Designing a minibinder for a spore coat protein U domain

A tyrosine near one end of a long beta strand marks the site on this target, the spore coat protein U domain-containing protein from Calothrix sp. PCC 6303. A 93-residue minibinder pairs its third strand with that strand. All structures and outcomes here come from computation, not from experiment.

Target sequence: MRFVIQKTLLIFSLLLTSIEATLAEPSITATSTSFATTLELTTNTTNTTRIIKVGTINISNIGANGYTLTITSGNIAKSNNNPDNPTPIPFQVTTVPSNNSQPTVGDFTTSSGSPYVFSSTISALDLYIKYNPTSVQDPGNYGANINLSVADNP

Starting binder, the first working design: ELDEEEAARRAEDDGDVYATLFRVRSSDGRLQAVASFNLRWRSRDGSTLLKIGIYVNLADDDESEDEAEERLEEQLEEAREEAREEARRARRR

Predicted starting complex, target first:
């Protein structure tokens, strides 16, 4: 009766490169602030730049490599397609971590109408806009959309 | 009469968010109303999309505050419906 001790290194290489399960599905919510009391489209003070917090943003299910937040927007314009409408009011967007100081004029580096792109792991952000009120604006309804999307970083 | 936090939580689960309406007098003395809405949806590629609509009514000198608000509310509902159509198209891709 022979007892054989064999040193067998069992290498189970899980050939499943199931990295697909590593991508998070981040989610985003926003709560509008009471910016309505400060969102003036017109002013009797010329050359006034306004910086307004318009919302708080919460991002959940953040993956190990963080997320990429993309914000696209338009101008503040009258809702009808009348060629006599005033020139739309352009605005820029940026974010800062929640409870941080209001951004400065120089912190708005993304041109109006261009996508703002921000990669981070920060779960709470404040959304700010920067714009210049005009001295004259027609009565009527004005609107703008701010579109946010969030994706996991590979 | 849900508060803002409760309404936002409910809309998040259903892909809708609430709208708020505020009235202000601007520094040049004109009456304005401001409304916003949030609409959230998930696209087929797994990304989450959120739209924030910002709407302002500058009242005419002849227009009552109630008339201005009614027009702003109509604009808000049209914008929400357009955003829902956009979300449906994104889900089909």
């Amino acid at each position: 009766m022979r007892f054989v001790i064999q040193k067998t290194l069992l290498i189970f290489s899980l050939l499943l490169t199931s990295i697909e399960a590593t991508l998070a599905e981040p989610s985003i919510t926003a709560t509008s602030t009471s910016f309505a009391t400060t969102l003036e489209l017109t002013t009797n003070t010329t050359n006034t730049t306004r910086i307004i917090k318009v919302g708080t943003i919460n991002i959940s299910n953040i993956g190990a490599n963080g997320y990429t937040l993309t914000i696209t927007s338009g101008n503040i314009a009258k809702s009808n397609n009348n060629p006599d409408n005033p020139t739309p009011i352009p605005f820029q967007v940026t974010t800062v971590p929640s409870n941080n100081s209001q951004p400065t004029v120089g912190d708005f580096t993304t041109s109006s109408g261009s996508p703002y792109v921000f990669s981070s792991t920060i779960s709470a952000l404040d959304l700010y806009i920067k714009y210049n009120p005009t001295s004259v604006q027609d009565p009527g309804n004005y609107g703008a959309n701010i579109n946010l999307s969030v994706a996991d970083n590979p | 009469e849900l508060d803002e936090e409760e309404a936002a939580r409910r809309a998040e689960d259903d892909g809708d968010v609430y709208a708020t309406l505020f009235r202000v007098r601007s520094s040049d003395g004109r009456l304005q109303a401001v409304a916003s809405f949030n609409l959230r949806w998930r696209s087929r590629d797994g990304s989450t999309l959120l739209k924030i609509g910002i709407y302002v009514n500058l009242a005419d000198d002849d227009e009552s505050e109630d008339e201005a608000e009614e027009r702003l509310e109509e604009q808000l509902e049209e914008a929400r419906e357009e955003a829902r159509e956009e979300a449906r198209r994104a889900r089909r891709r």

1. Would D28A + Q32L + I52F + R71Y help or hurt the predicted interaction? Hurt. The binder gives up side chains that hydrogen bond to target Thr42 (Asp28) and the target Leu39 backbone (Gln32), while rings replace third-strand Ile52 and helical Arg71. The mutant cannot be placed reliably on the target, and no single substitution can be blamed.

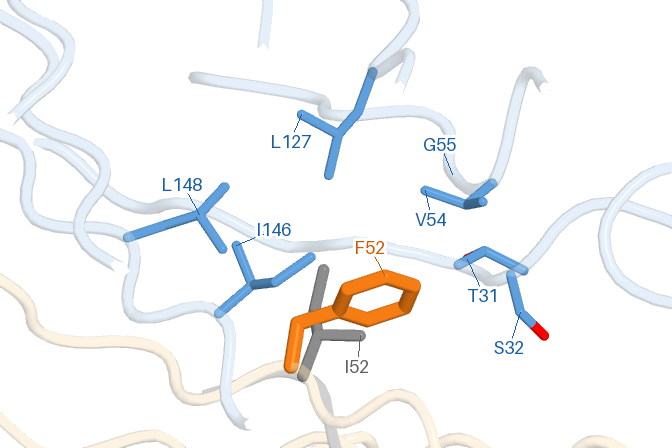
I52F is shown near target Val54, Ile146 and Leu148, with the old side chain gray, the new one orange and target residues blue. In every panel, a dashed line is a polar contact in that particular model; the description keeps to bonds found in a majority of the models.

2. What is the modelled binding outcome of I52K? A reduction. Binder Ile52 pairs its backbone with target Ile146 and rests against target Leu148. With lysine, no dependable arrangement emerges, probably because a charge is costly among these hydrophobic side chains.

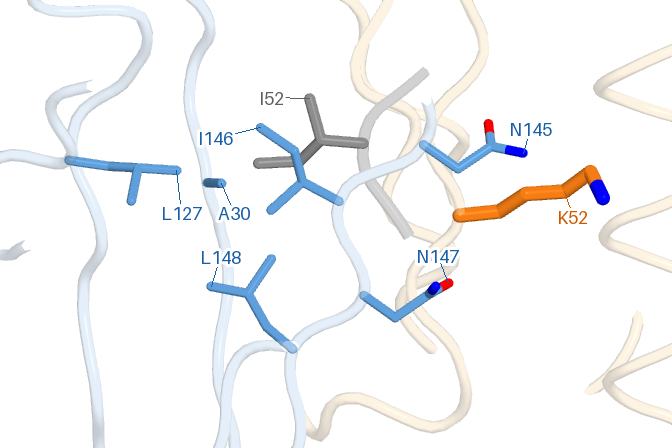
I52K is laid onto the earlier design's pose, near target Ala30, Ile146 and Leu148.

3. Does T48P + N57Y compromise predicted recognition of the target? No, recognition improves. On the binder's third strand, Pro48 lies against target Ser27 and Val150, without threonine's hydrogen bonds. Binder Tyr57 trades a hydrogen bond to target Asn141 for packing against it and Gly140. Both rings may offer a better-fitting surface, though their contributions cannot be separated. Both enter the working design.

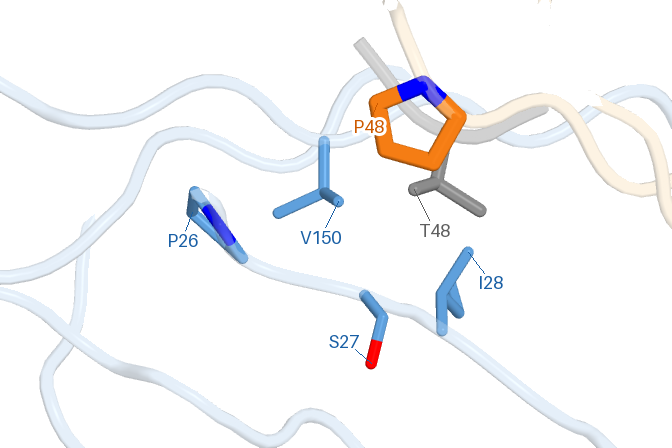
T48P is shown with target Pro26, Ser27, Ile28 and Val150.

4. Is predicted binding preserved, improved or reduced following F22M + Q32F? Reduced. On the binder's first strand, Met22 only brushes target Ser34 and Ala36, where phenylalanine sat snugly. On its second, Phe32 meets target residues 38 to 40 but cannot make glutamine's hydrogen bond to the target Leu39 backbone. Binder Val34 and Ser36 also lose packing against target Phe35. Either substitution could be responsible.

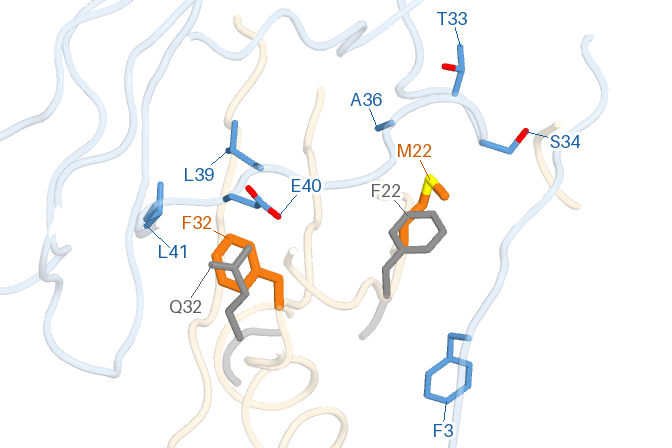
F22M + Q32F is shown with target Ser34, Ala36, Leu39 and Glu40.

5. Is K51R expected to give tighter, looser or the same binding? About the same. Either long, basic side chain at this third-strand position hydrogen bonds to target Asn147. Arginine adds packing against target Asn145, while some packing elsewhere lapses. The working design keeps lysine.

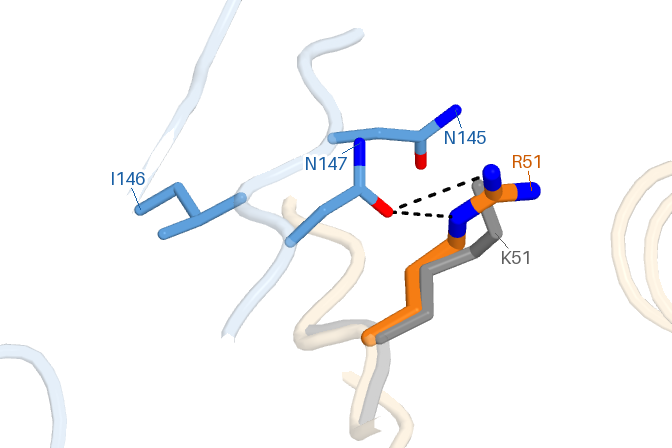
K51R is shown with target Asn145, Ile146 and Asn147.

6. In which direction, if any, does R71I move computed binding? Downward. Both side chains on the binder's helix merely graze target Asn141, so the direct contacts explain little. The effect may be indirect: binder Gln75 loses its hydrogen bond to the target Tyr142 backbone, and binder Val56 no longer rests on target Leu39.

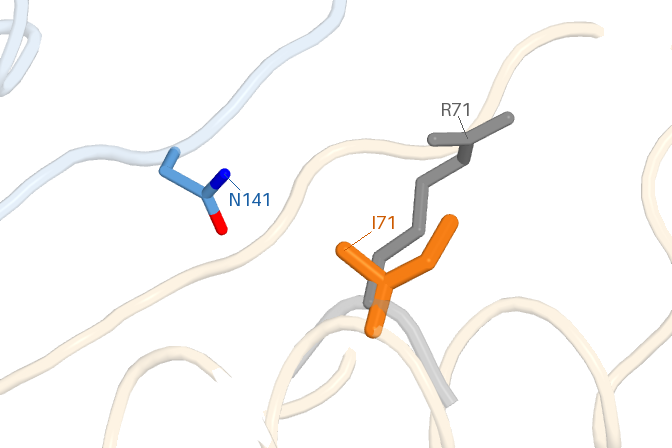
R71I is shown beside target Asn141.

7. Would Q32V help or hurt the modelled interaction? Hurt, and badly. Binder Gln32 reaches the backbone of target Leu39, whereas short, nonpolar valine makes no lasting contact, and several contacts elsewhere disappear. Glutamine's reach and polar tip seem to matter, which also fits the mutants carrying leucine or phenylalanine here.

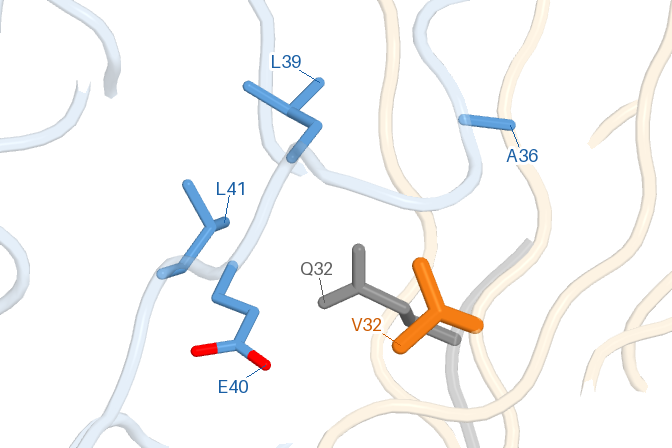
Q32V is shown with target Ala36, Leu39, Glu40 and Leu41.

8. What is the predicted binding outcome of L49N? An improvement. Either residue on the binder's third strand only skims target Leu148 and Ser149. The benefit may come from how the surrounding sheet settles, since binder Arg42 and Pro48 gain hydrogen bonds to the target backbone at Pro26 and Val150, although some packing is lost farther along. Asn49 joins the working design.

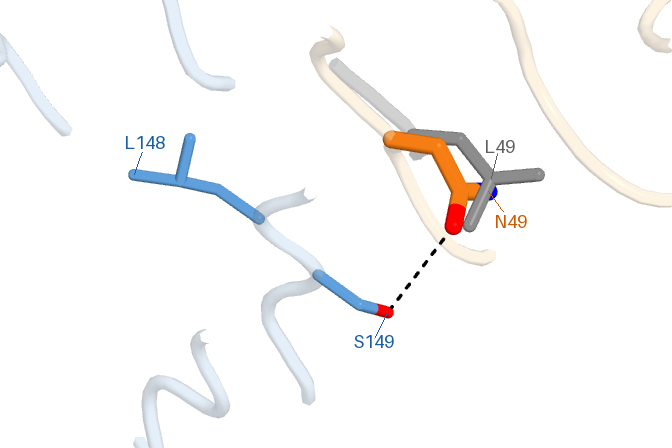
L49N is shown with target Leu148 and Ser149.

9. Does L58Y compromise recognition in the prediction? Yes. Binder Leu58, at the end of the third strand, nestles against target Gln137 and Tyr142. Tyrosine keeps the backbone pairing with target Gly140 but instead packs and hydrogen bonds at target Leu41 and Thr42, and binder Asp28 loses its bond to that threonine. The larger ring appears to displace more useful contacts than it makes.

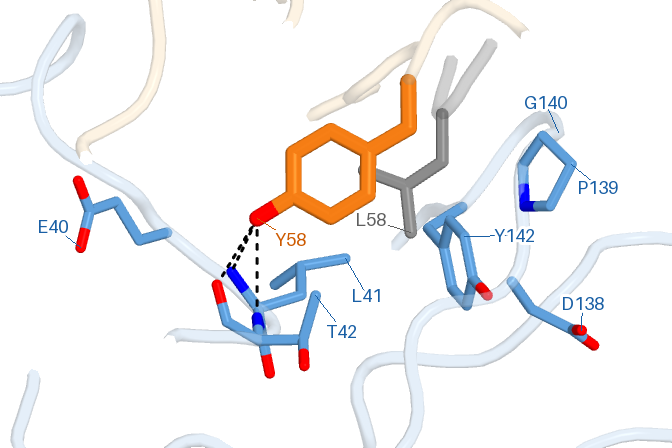
L58Y is shown with target Leu41, Thr42, Gly140 and Tyr142.

10. Is computed binding preserved, improved or reduced following G46K? Greatly reduced. Binder Gly46, early in the third strand, has only glancing contact with target Glu25. Lysine might seem a good partner for that acid, yet the mutant has no trustworthy placement. Perhaps the backbone here needs glycine's flexibility or small size.

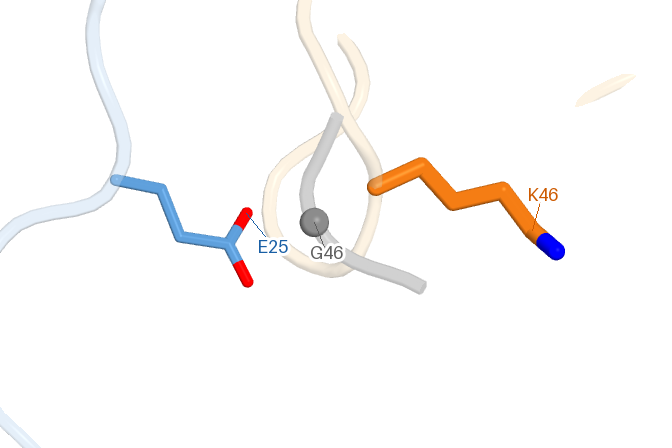
G46K is shown beside target Glu25.

11. What is the verdict on V34Y: tighter, looser or the same predicted binding? Looser. Like valine, tyrosine on the binder's second strand lies against target Phe35 and Ala36, and it also reaches target Leu39. However, binder Ser36 and Ile54 lose their packing against that phenylalanine, suggesting that the ring crowds out its neighbors.

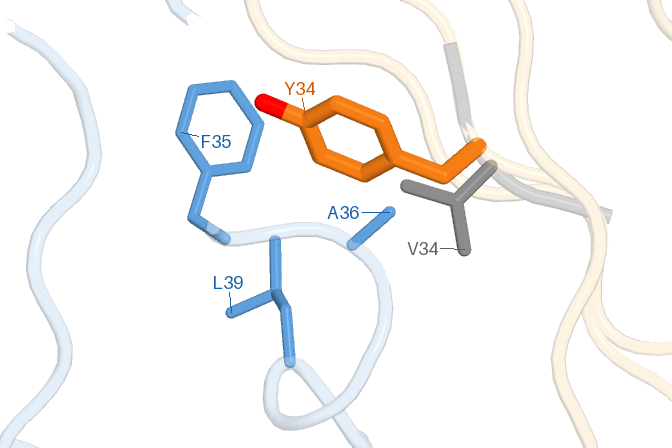
V34Y is shown with target Phe35, Ala36 and Leu39.

12. Which way, if at all, does A35G shift modelled binding? Upward. Neither residue at this second-strand position makes persistent contact with the target, but binder Ile54 regains packing against target Val54. Removing the methyl group may let the sheet adjust its shape. The working design takes Gly35.

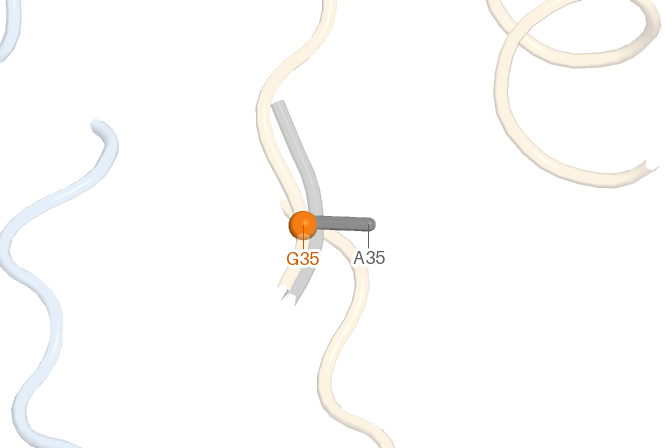
A35G is shown with no target residue close enough to draw.

13. Would L21F + L50A + I52L + E69R help or hurt the predicted interaction? Help. Binder Ala50 keeps its packing against target Ile28 and Leu148 but no longer reaches Ala30. Binder residue 52 shifts from target Ala30 and Leu148 to Ser32, and both positions retain their backbone pairing. Binder residues 21 and 69 have no sustained target contact before or after. The contacts do not reveal the source of the gain, and all four substitutions carry forward.

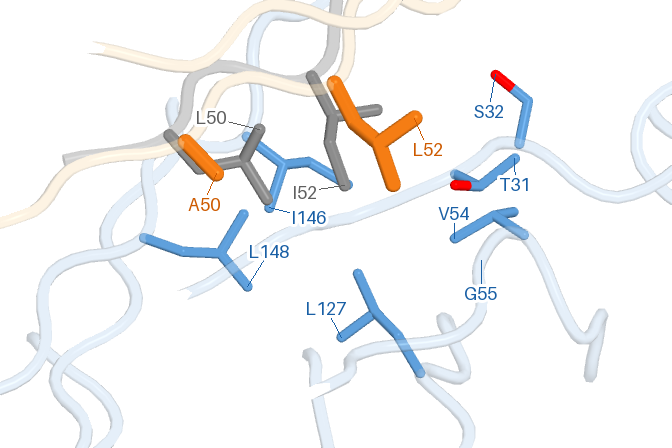
L50A + I52L is shown with target Ser32, Val54, Ile146 and Leu148.

14. What is the computed binding outcome of R23S + K51R? A large reduction. Binder residue 51 keeps its contacts with target Asn145 and Asn147, and first-strand residue 23 has no steady ones in either form. Yet binder Arg30, Arg40 and Arg42 all lose contacts. Since K51R alone is neutral in an earlier design, suspicion falls on R23S or the combination, perhaps acting through the binder's fold.

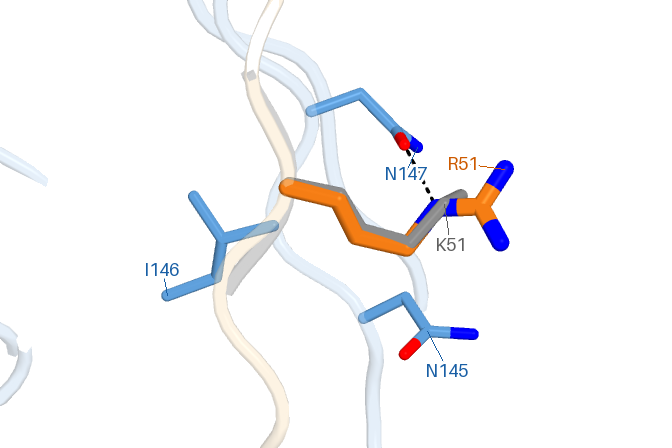
K51R is shown beside target Asn145, Ile146 and Asn147.

15. Does D28G + V34S compromise modelled recognition? No, it is essentially unaffected. The binder loop loses Asp28's hydrogen bond to target Thr42, while binder Ser34 adds one to the target Thr37 backbone. Binder Phe21 gains packing as Phe22 loses it. These exchanges may cancel, and the working design stays unchanged.

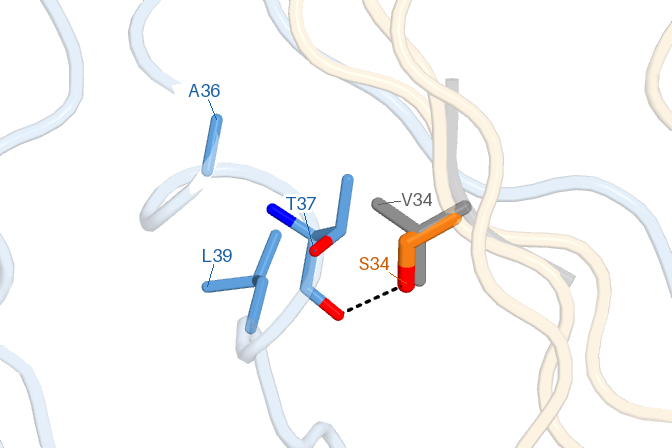
V34S is shown with target Ala36, Thr37 and Leu39.

16. Is predicted binding preserved, improved or reduced following N49G + L52F + L58Q + A59G? Sharply reduced. Binder Phe52 adds packing against target Val54 and Ile146, but polar Gln58 gives up leucine's contacts with target Leu41 and Gln137. The glycines leave their own faint contacts unchanged, though they may loosen the binder's third strand and the following loop. No one cause is isolated.

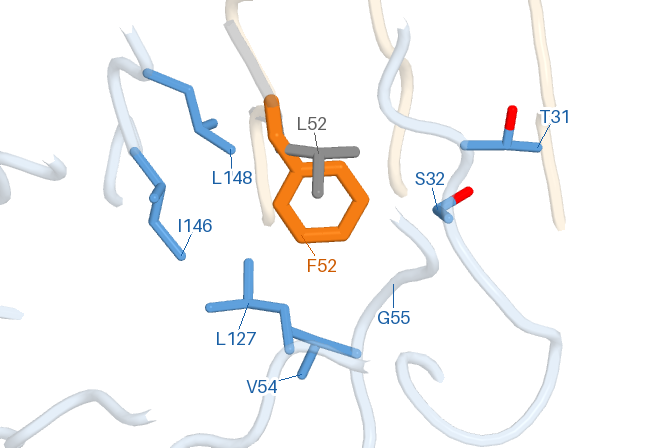
L52F is shown with target Ser32, Val54, Ile146 and Leu148.

The best design is mutant 13, which carries L21F + A35G + T48P + L49N + L50A + I52L + N57Y + E69R. Its interface is confidently modelled, and its predicted binding is far better than the starting binder's.

Final sequence: ELDEEEAARRAEDDGDVYATFFRVRSSDGRLQAVGSFNLRWRSRDGSPNAKLGIYVYLADDDESEDEARERLEEQLEEAREEAREEARRARRR

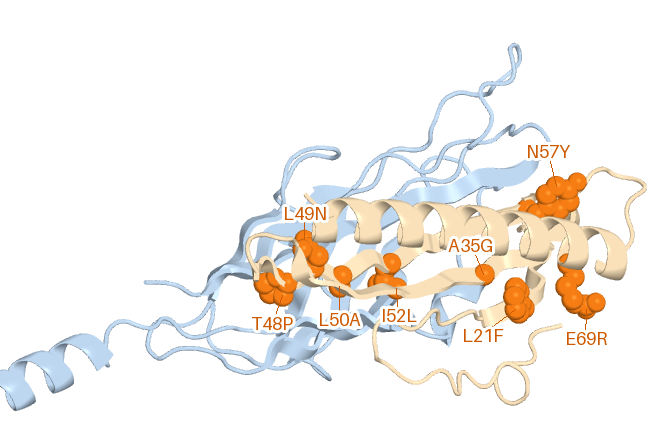
The whole final complex shows the target in pale blue and the binder in pale orange, with side chains that differ from the start as orange spheres.

The predictions favor a binder strand whose positions 48, 50, 52, 54, 56 and 58 pair with the target backbone from Val150 to Gly140 and carry small or medium nonpolar side chains. Leucine suits binder position 58, between target Leu41 and Tyr142. Binder Pro48 and Tyr57 are supported as a pair, and Ala50 and Leu52 only alongside Phe21 and Arg69. Lys51 and Tyr55 on the binder supply hydrogen bonds to target Asn147 and Asn145.

On the binder's second strand, the predictions favor glutamine at 32 to reach the target Leu39 backbone, and a compact side chain at 34. They disfavor lysine at binder positions 46 and 52, and tyrosine at 34 and 58. They also favor several binder residues with little direct contact: Gly35, Gly46, Asn49, Arg71 and probably Arg23, which may help hold the interface in shape.